Our target was the competence protein ComFB from Clostridiaceae, possibly a single domain of it: MTLYNFMETEAKYHLKEVLNKYPTACKCEECKNDILAIALNNLPPKYISRSIGEVSSKLKSQLEGQFPADILRELTKATEIVIRNPRHK

Our starting binder was a nanobody of 124 residues: QVQLVESGGSLVQPGGSLRLSCAASGRSLSLLYMGWFRQAPGKEREFVAAIDLIFDTTNYADSAKGRFTLSRDNTKNTVYLQMNSLKPDDTAVYYCAADHGIYISRREEDYVYWGQGTQVTVSS

Predicted structure:
């Protein structure tokens, strides 16, 4: 894939860490996708291309600093919403 | 740059077993899944199996189900393909591949990182 939203990658990368803080949360694929959708709709997208799939030094610095905190906050908020409004299968 | 290095390819007799490894190294974007493709002589490269590096969910091609098991170590930087009940049809170069997309794909064009391959030969 030559063009993608790096925030999708980072949100999923951190999702397990967040879910571990909520042992009663449903971990089915549908609920995980609900969490990701809510969180990603509240995060700015970061589109990059495969031809620059190695992230520039500037973007890497942003990702190591503020972006992980923002991602974890939005995933936590999204997880709490999904827990209060569960669906299952 | 992400580098994928395969190992464990060998000559084995039919019915035998092999374990392939793939180690990922280097600074890069977060990898979300890793998997294996294979290419037999004169054939197109085909999907074998992949694992989600976050939740350990696996996806197997029909030819691999029941005989091959994909796993990884706790570091999430190495995946293993345990191949049992090997048949001559399993003879191929096995390639490790990885990507940062959020869903496992069976299509080789969806993988951005590739190893150099390791030869598996199953013959009497």
């Amino acid at each position: 894939m030559t063009l993608y939203n790096f925030m999708e990658t980072e949100a999923k990368y951190h999702l397990k860490e967040v879910l571990n803080k909520y042992p009663t949360a449903c971990k089915c694929e549908e609920c995980k996708n609900d969490i990701l959708a809510i969180a990603l709709n509240n995060l700015p997208p970061k589109y990059i291309s495969r031809s620059i799939g190695e992230v520039s030094s500037k973007l890497k610095s942003q990702l190591e600093g503020q972006f992980p905190a923002d991602i974890l906050r939005e995933l936590t908020k999204a997880t709490e919403i999904v827990i209060r409004n569960p669906r299952h299968k | 740059q992400v580098q994928l290095v395969e190992s464990g390819g060998s000559l084995v007799q039919p019915g035998g077993s092999l374990r392939l490894s793939c180690a990922a190294s280097g600074r890069s974007l977060s990898l979300l899944y890793m998997g294996w493709f294979r290419q037999a002589p004169g054939k197109e490269r085909e999907f074998v199996a992949a694992i989600d590096l976050i939740f350990d969910t696996t996806n197997y091609a029909d030819s691999a189900k029941g005989r091959f098991t994909l796993s990884r170590d706790n570091t999430k930087n190495t995946v293993y393909l345990q191949m049992n009940s090997l048949k001559p049809d399993d003879t191929a170069v096995y390639y490790c591949a990885a990507d940062h997309g959020i869903y496992i794909s069976r299509r080789e064009e969806d993988y951005v990182y590739w190893g150099q391959g390791t030869q598996v030969t199953v013959s009497s």

The site took in the target's helical residues from F6 to L19, E29 to L36 and S57 to E64, together with strand residues Y4 and I48 and the loop from R50 to S56. We number each chain sequentially, without an antibody scheme. All structures and binding effects were computed, and none was measured. Each mutant was built on the best design so far, which we'll call the parent.

We began with D110W in CDR3, and the mutant's predicted grip on the target was far looser than before. The aspartate had only grazed target M1, yet with tryptophan there was no reliable model of the complex. So faint a contact doesn't explain the loss.

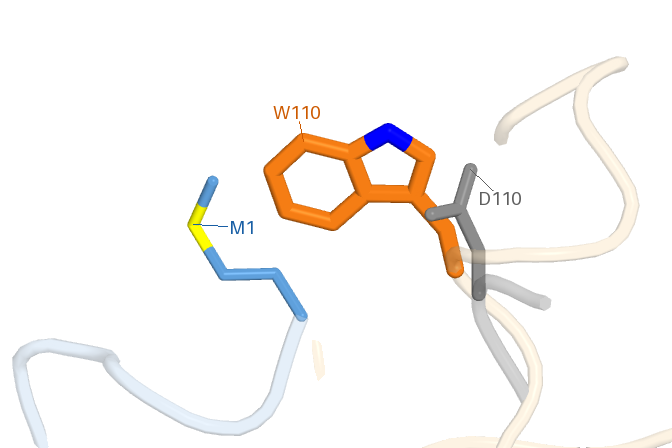
D110W near target M1, with the old side chain gray, the new one orange and target residues blue, as in all close-ups. Here and below, any dashes link polar atoms that lie close in one sampled model; the discussion ignores those that don't recur across predictions.

For F55V, in CDR2, the computed verdict was a large loss. The phenylalanine had rested against target K12, L15, K16, L19 and K32, and the valine mutant found no convincing pose. Lysine has a long hydrocarbon stem beneath its charge, so this patch is greasier than it sounds. Valine was probably too short to cover it.

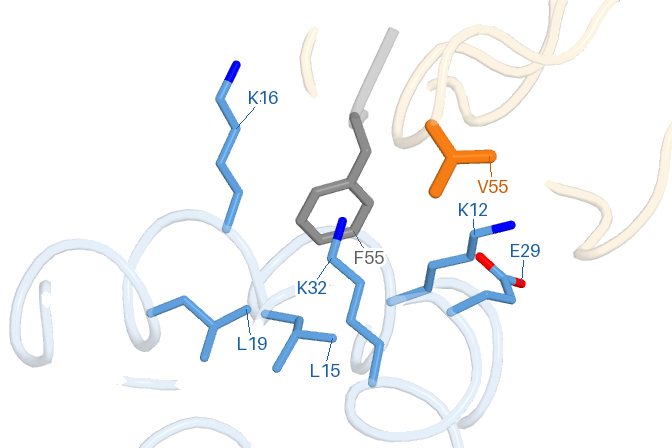
F55V among target K12, L15, K16, L19, E29 and K32.

With S30G, in CDR1, the binder was expected to bind about as tightly. Serine had hydrogen-bonded to target E10 and leaned on Y13, whereas glycine merely brushed T9 and E10. That hydrogen bond apparently contributed little, and we kept the parent.

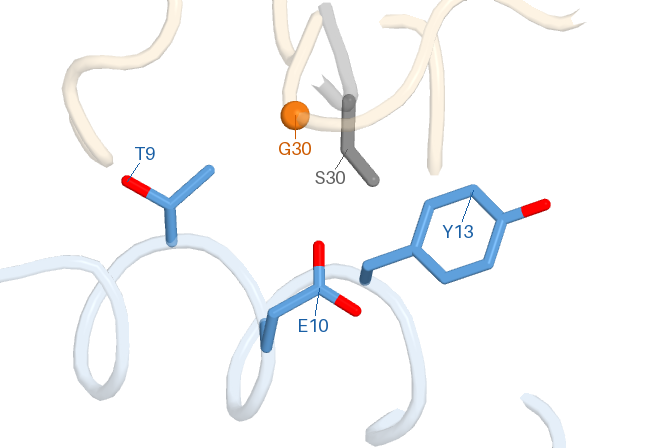
S30G beside target T9, E10 and Y13.

With F55L and Y111F introduced together, predicted affinity fell sharply, and the binder could not be placed with confidence. Y111, in CDR3, had made no consistent contact with the target. Losing the ring at binder position 55 is a natural suspect after the valine result, but this pair can't assign the blame.

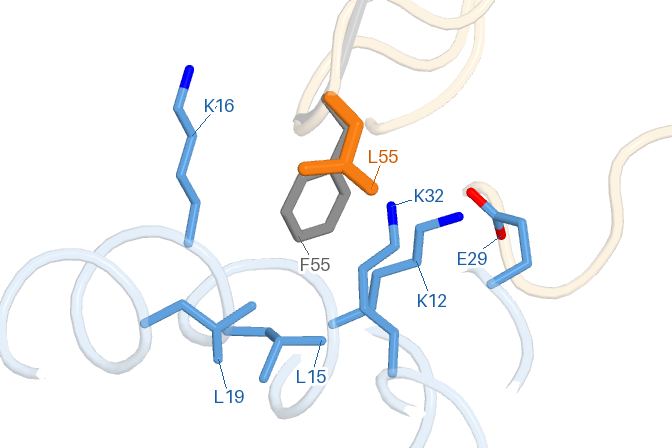
F55L laid onto the parent's pose, with target K12, L15, K16, L19, E29 and K32.

Next came L29W in CDR1 with H100Y in CDR3, and the modelled grip was looser. Tryptophan reached target E64, where leucine had held no lasting contact. Histidine had hydrogen-bonded to target Y4 and packed against Y4 and T9. Tyrosine instead lay against Y4 and R50 and hydrogen-bonded to K60, preserving a backbone bond to T9. Despite the new contacts, one mutation or both cost something.

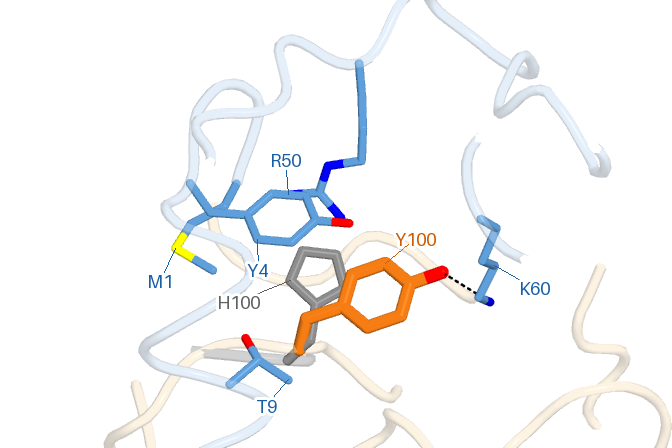
H100Y among target M1, Y4, T9, R50 and K60.

For H100F alone, the computed verdict was a gain. Phenylalanine gave up the histidine's side-chain hydrogen bond, but nestled against target Y4, F6, I48 and R50, while its backbone bonded to Y4 and T9. The pose shifted, and binder D99 gained a salt bridge with target R50. A nonpolar ring plausibly suited this largely hydrophobic cluster better than a polar one. This mutant became the parent.

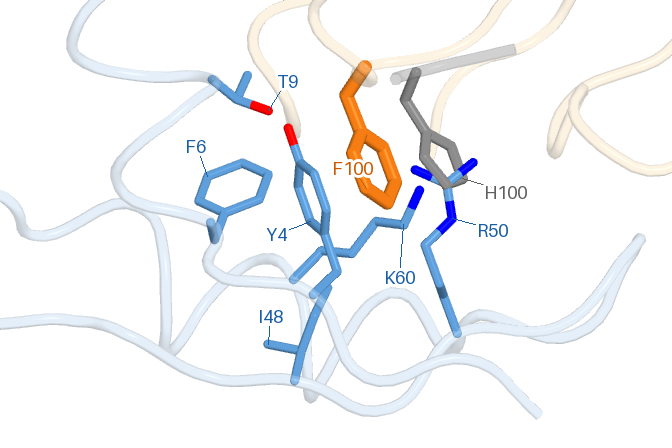
H100F among target Y4, F6, T9, I48, R50 and K60.

With V112T, in CDR3, binding was expected to be just as tight. Valine had skimmed target S51, G53, E54 and V55, and threonine, similar in shape but polar, settled against G53. The position seemed indifferent to the hydroxyl, and we retained valine.

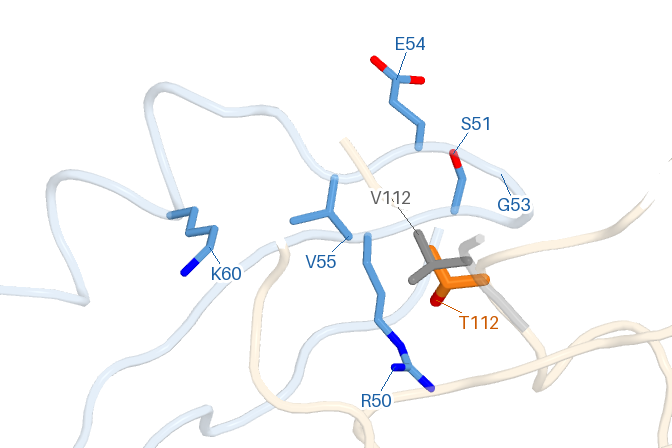
V112T beside target R50, S51, G53, E54, V55 and K60.

When G101T was introduced in CDR3, predicted affinity dropped steeply, leaving no trustworthy pose. Glycine had made only glancing contact with target Y4, T9 and R50. It takes little room and allows backbone angles that other residues resist, and either property could have mattered right beside binder F100.

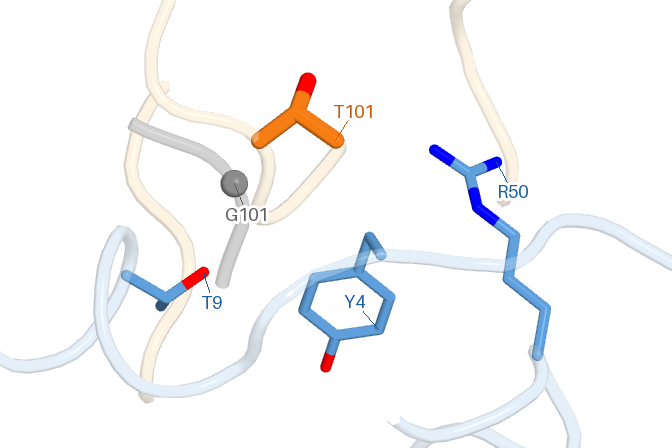
G101T near target Y4, T9 and R50.

The V112I mutant's modelled grip was no tighter or looser than the parent's. The longer side chain turned valine's light touches into packing against target S51 and I52, and there was a backbone-to-backbone hydrogen bond with G53. Binder Q1 also engaged target V55. These extra contacts brought no clear benefit, so the parent stood.

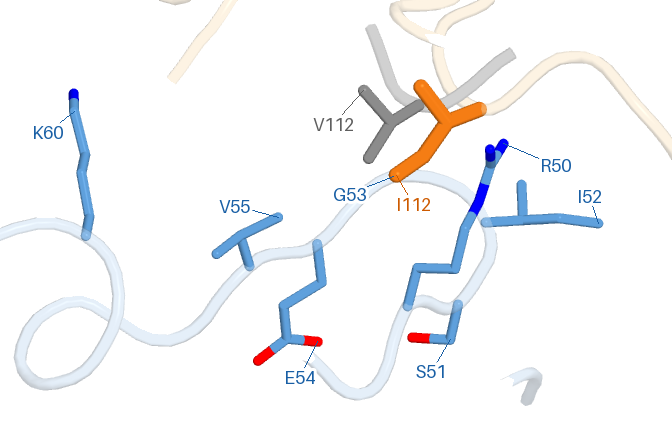
V112I beside target R50, S51, I52, G53, E54, V55 and K60.

For L32I, in CDR1, the computed verdict was neutral. Both isomers sat against target T9, K12 and Y13, and elsewhere binder V112 picked up a backbone bond with target G53. This helical surface seemed to accept either branching pattern. Leucine stayed.

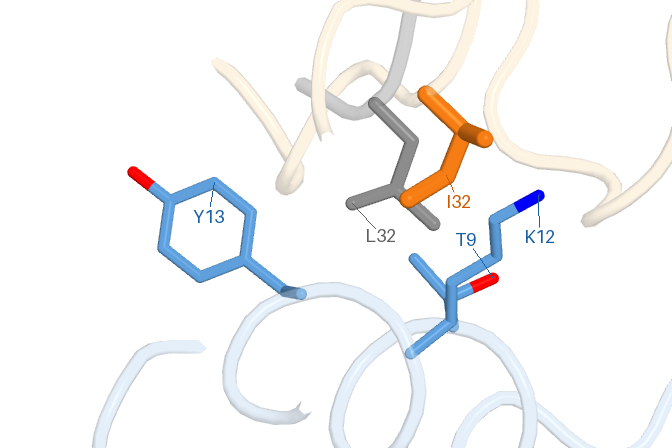
L32I against target T9, K12 and Y13.

With Y111N, the binder was expected to bind far less tightly, and no dependable complex emerged. In this parent the tyrosine had scarcely reached target G53, so direct contact offers little explanation. Its ring may have supported the shape of CDR3.

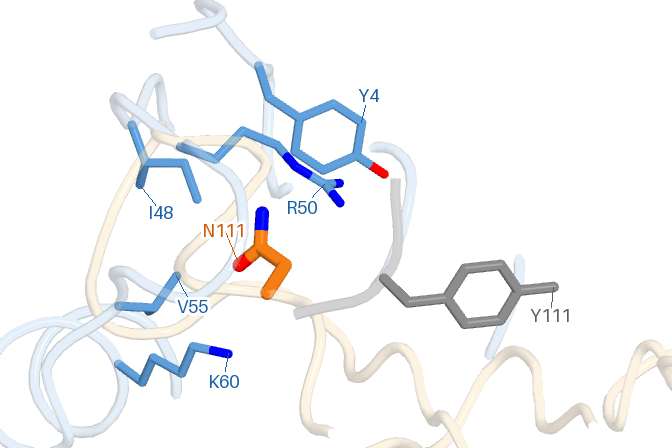
Y111N laid onto the parent's pose, with target Y4, I48, R50, V55 and K60.

With S30R and L31I introduced together in CDR1, predicted affinity rose. Serine had already met target E10 and Y13, but arginine packed against both, forming a salt bridge with the glutamate and a hydrogen bond with the tyrosine. Neither leucine nor isoleucine at binder position 31 kept steady contact, while binder L29 now lay against target V55 and L63. Arginine was a sensible chemical match, but the credit belonged to the pair, and both went into the new parent.

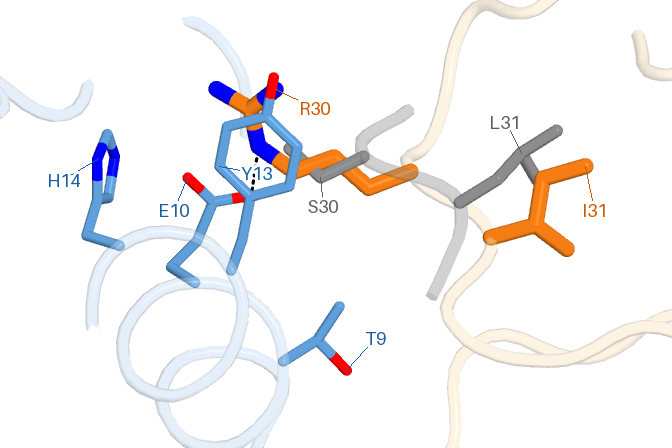
S30R and L31I near target T9, E10, Y13 and H14.

The S28P mutant, also in CDR1, had a predicted grip much like the parent's. Proline, like serine, only grazed target K60 and E64, though the backbone of binder R27 gained a hydrogen bond to K60. The loop evidently tolerated a stiffer residue here, but we didn't carry it forward.

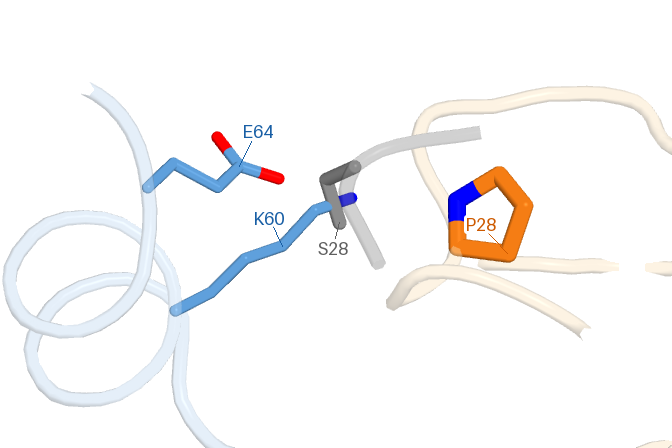
S28P near target K60 and E64.

For R30H, the computed verdict was again neutral. Histidine replaced the salt bridge to target E10 with a hydrogen bond and still leaned on Y13, though without bonding to it. Binder F100 added packing against target T9. Arginine stayed, but this result cautioned against attributing the earlier gain to its salt bridge.

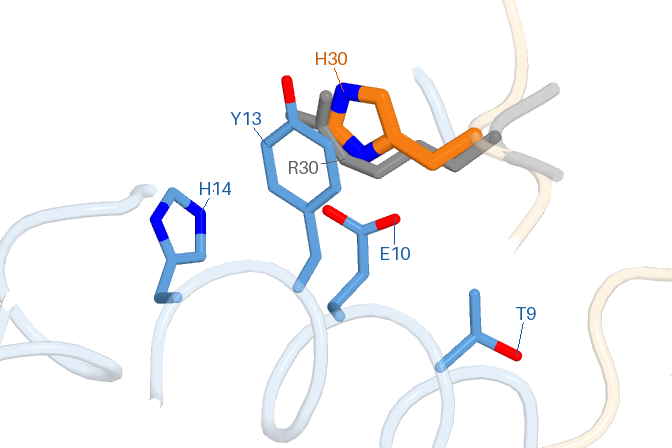
R30H beside target T9, E10, Y13 and H14.

With D52N, in CDR2, binding was expected to be much weaker. The aspartate had formed a salt bridge with target K12, and the asparagine mutant gave no credible pose. Asparagine is nearly the same size but uncharged, which strongly suggests that this charge pair mattered.

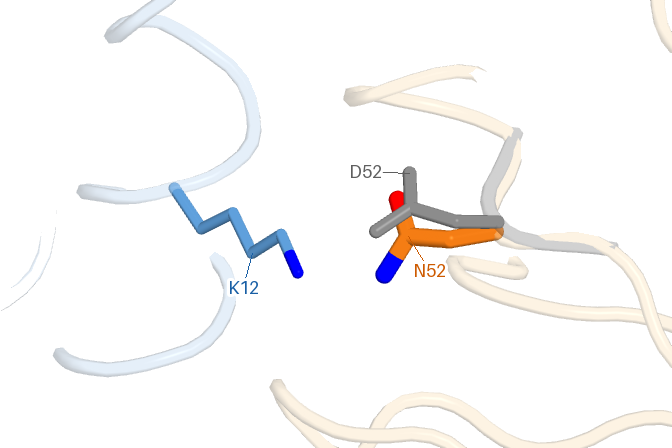
D52N laid onto the parent's pose, with target K12.

With I54T introduced in CDR2, modelled affinity fell. Isoleucine had packed against target Y13, while the smaller, more polar threonine barely reached K12, Y13 and K16. Binder Y103 also lost its packing against target N33. The tyrosine ring on the target probably needed a fuller hydrophobic partner.

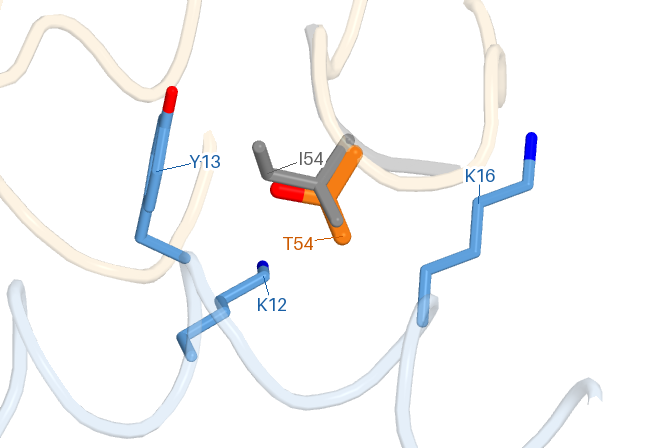
I54T near target K12, Y13 and K16.

The G101L mutant's predicted grip was looser than the parent's. Leucine pressed against target Y4 and R50, which glycine had hardly touched, and binder R30 added contacts with target F6 and T9. The loss was milder than with the smaller threonine, albeit on a different parent, so bulk alone is a poor explanation. Both results fit a loop that relied on glycine's backbone freedom.

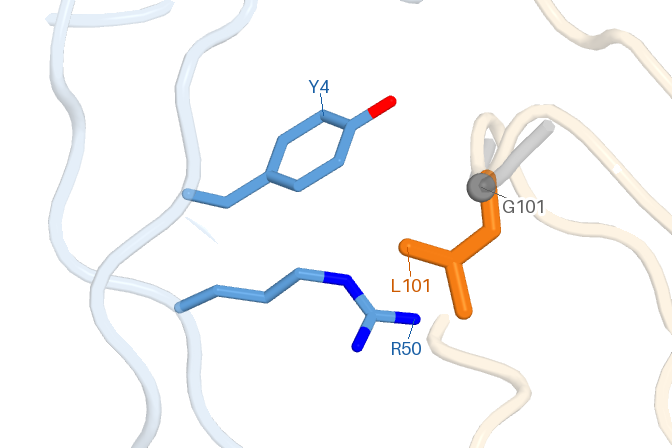
G101L beside target Y4 and R50.

For Y33I, in CDR1, the computed verdict was a gain, and it became the parent. Neither side chain made sustained contact with the target. Elsewhere, binder R27 came to rest on target V55, and binder I54 on target K12. The effect was presumably indirect, perhaps through how the loops settled, but the contacts don't establish a cause.

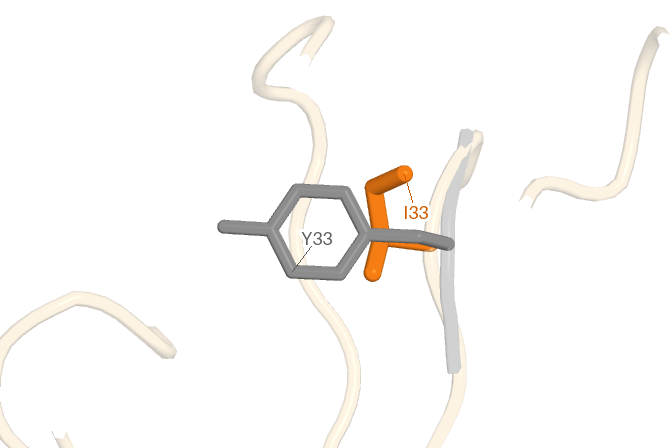
Y33I, with no target residue close enough to be drawn.

That brought us to the best design overall, carrying S30R, L31I, Y33I and H100F. It had a confidently modelled interface and was predicted to bind far better than the start: QVQLVESGGSLVQPGGSLRLSCAASGRSLRILIMGWFRQAPGKEREFVAAIDLIFDTTNYADSAKGRFTLSRDNTKNTVYLQMNSLKPDDTAVYYCAADFGIYISRREEDYVYWGQGTQVTVSS

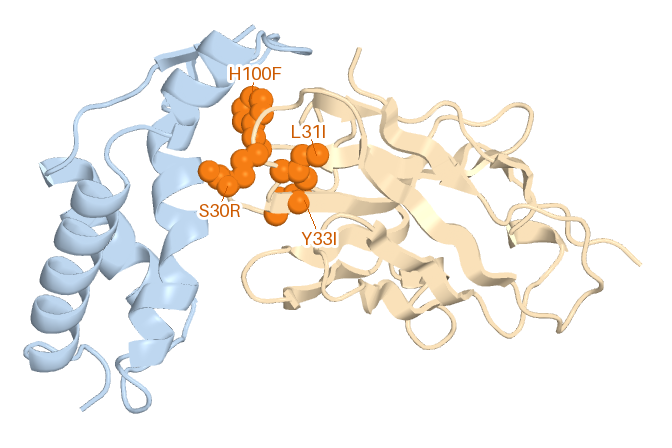
The final complex, with the target pale blue, the binder pale orange and the side chains that differ from the start as orange spheres.

So what does this target want? Around its K12, the predictions favored a negative charge from binder D52, a large aromatic at position 55 covering the neighboring leucines and lysine stems, and a hydrophobic residue such as isoleucine at 54 against target Y13. Leucine or isoleucine served at binder position 32. At the target's Y4, F6, I48 and R50, they favored phenylalanine at binder position 100, with glycine beside it and D99 paired with target R50. In every case where we altered binder 52, 54, 55 or 101, predicted binding suffered.

In CDR1, the predictions favored arginine or histidine at 30, facing target E10 and Y13, in the company of isoleucine at 31, and they preferred isoleucine to tyrosine at 33. Binder positions 28 and 112 tolerated the changes tried. The things to avoid were neutralizing D52, shrinking the hydrophobic side chains of CDR2, replacing G101, and treating lightly touching residues as free to change, since tryptophan at 110 and asparagine at 111 were both predicted to be very costly.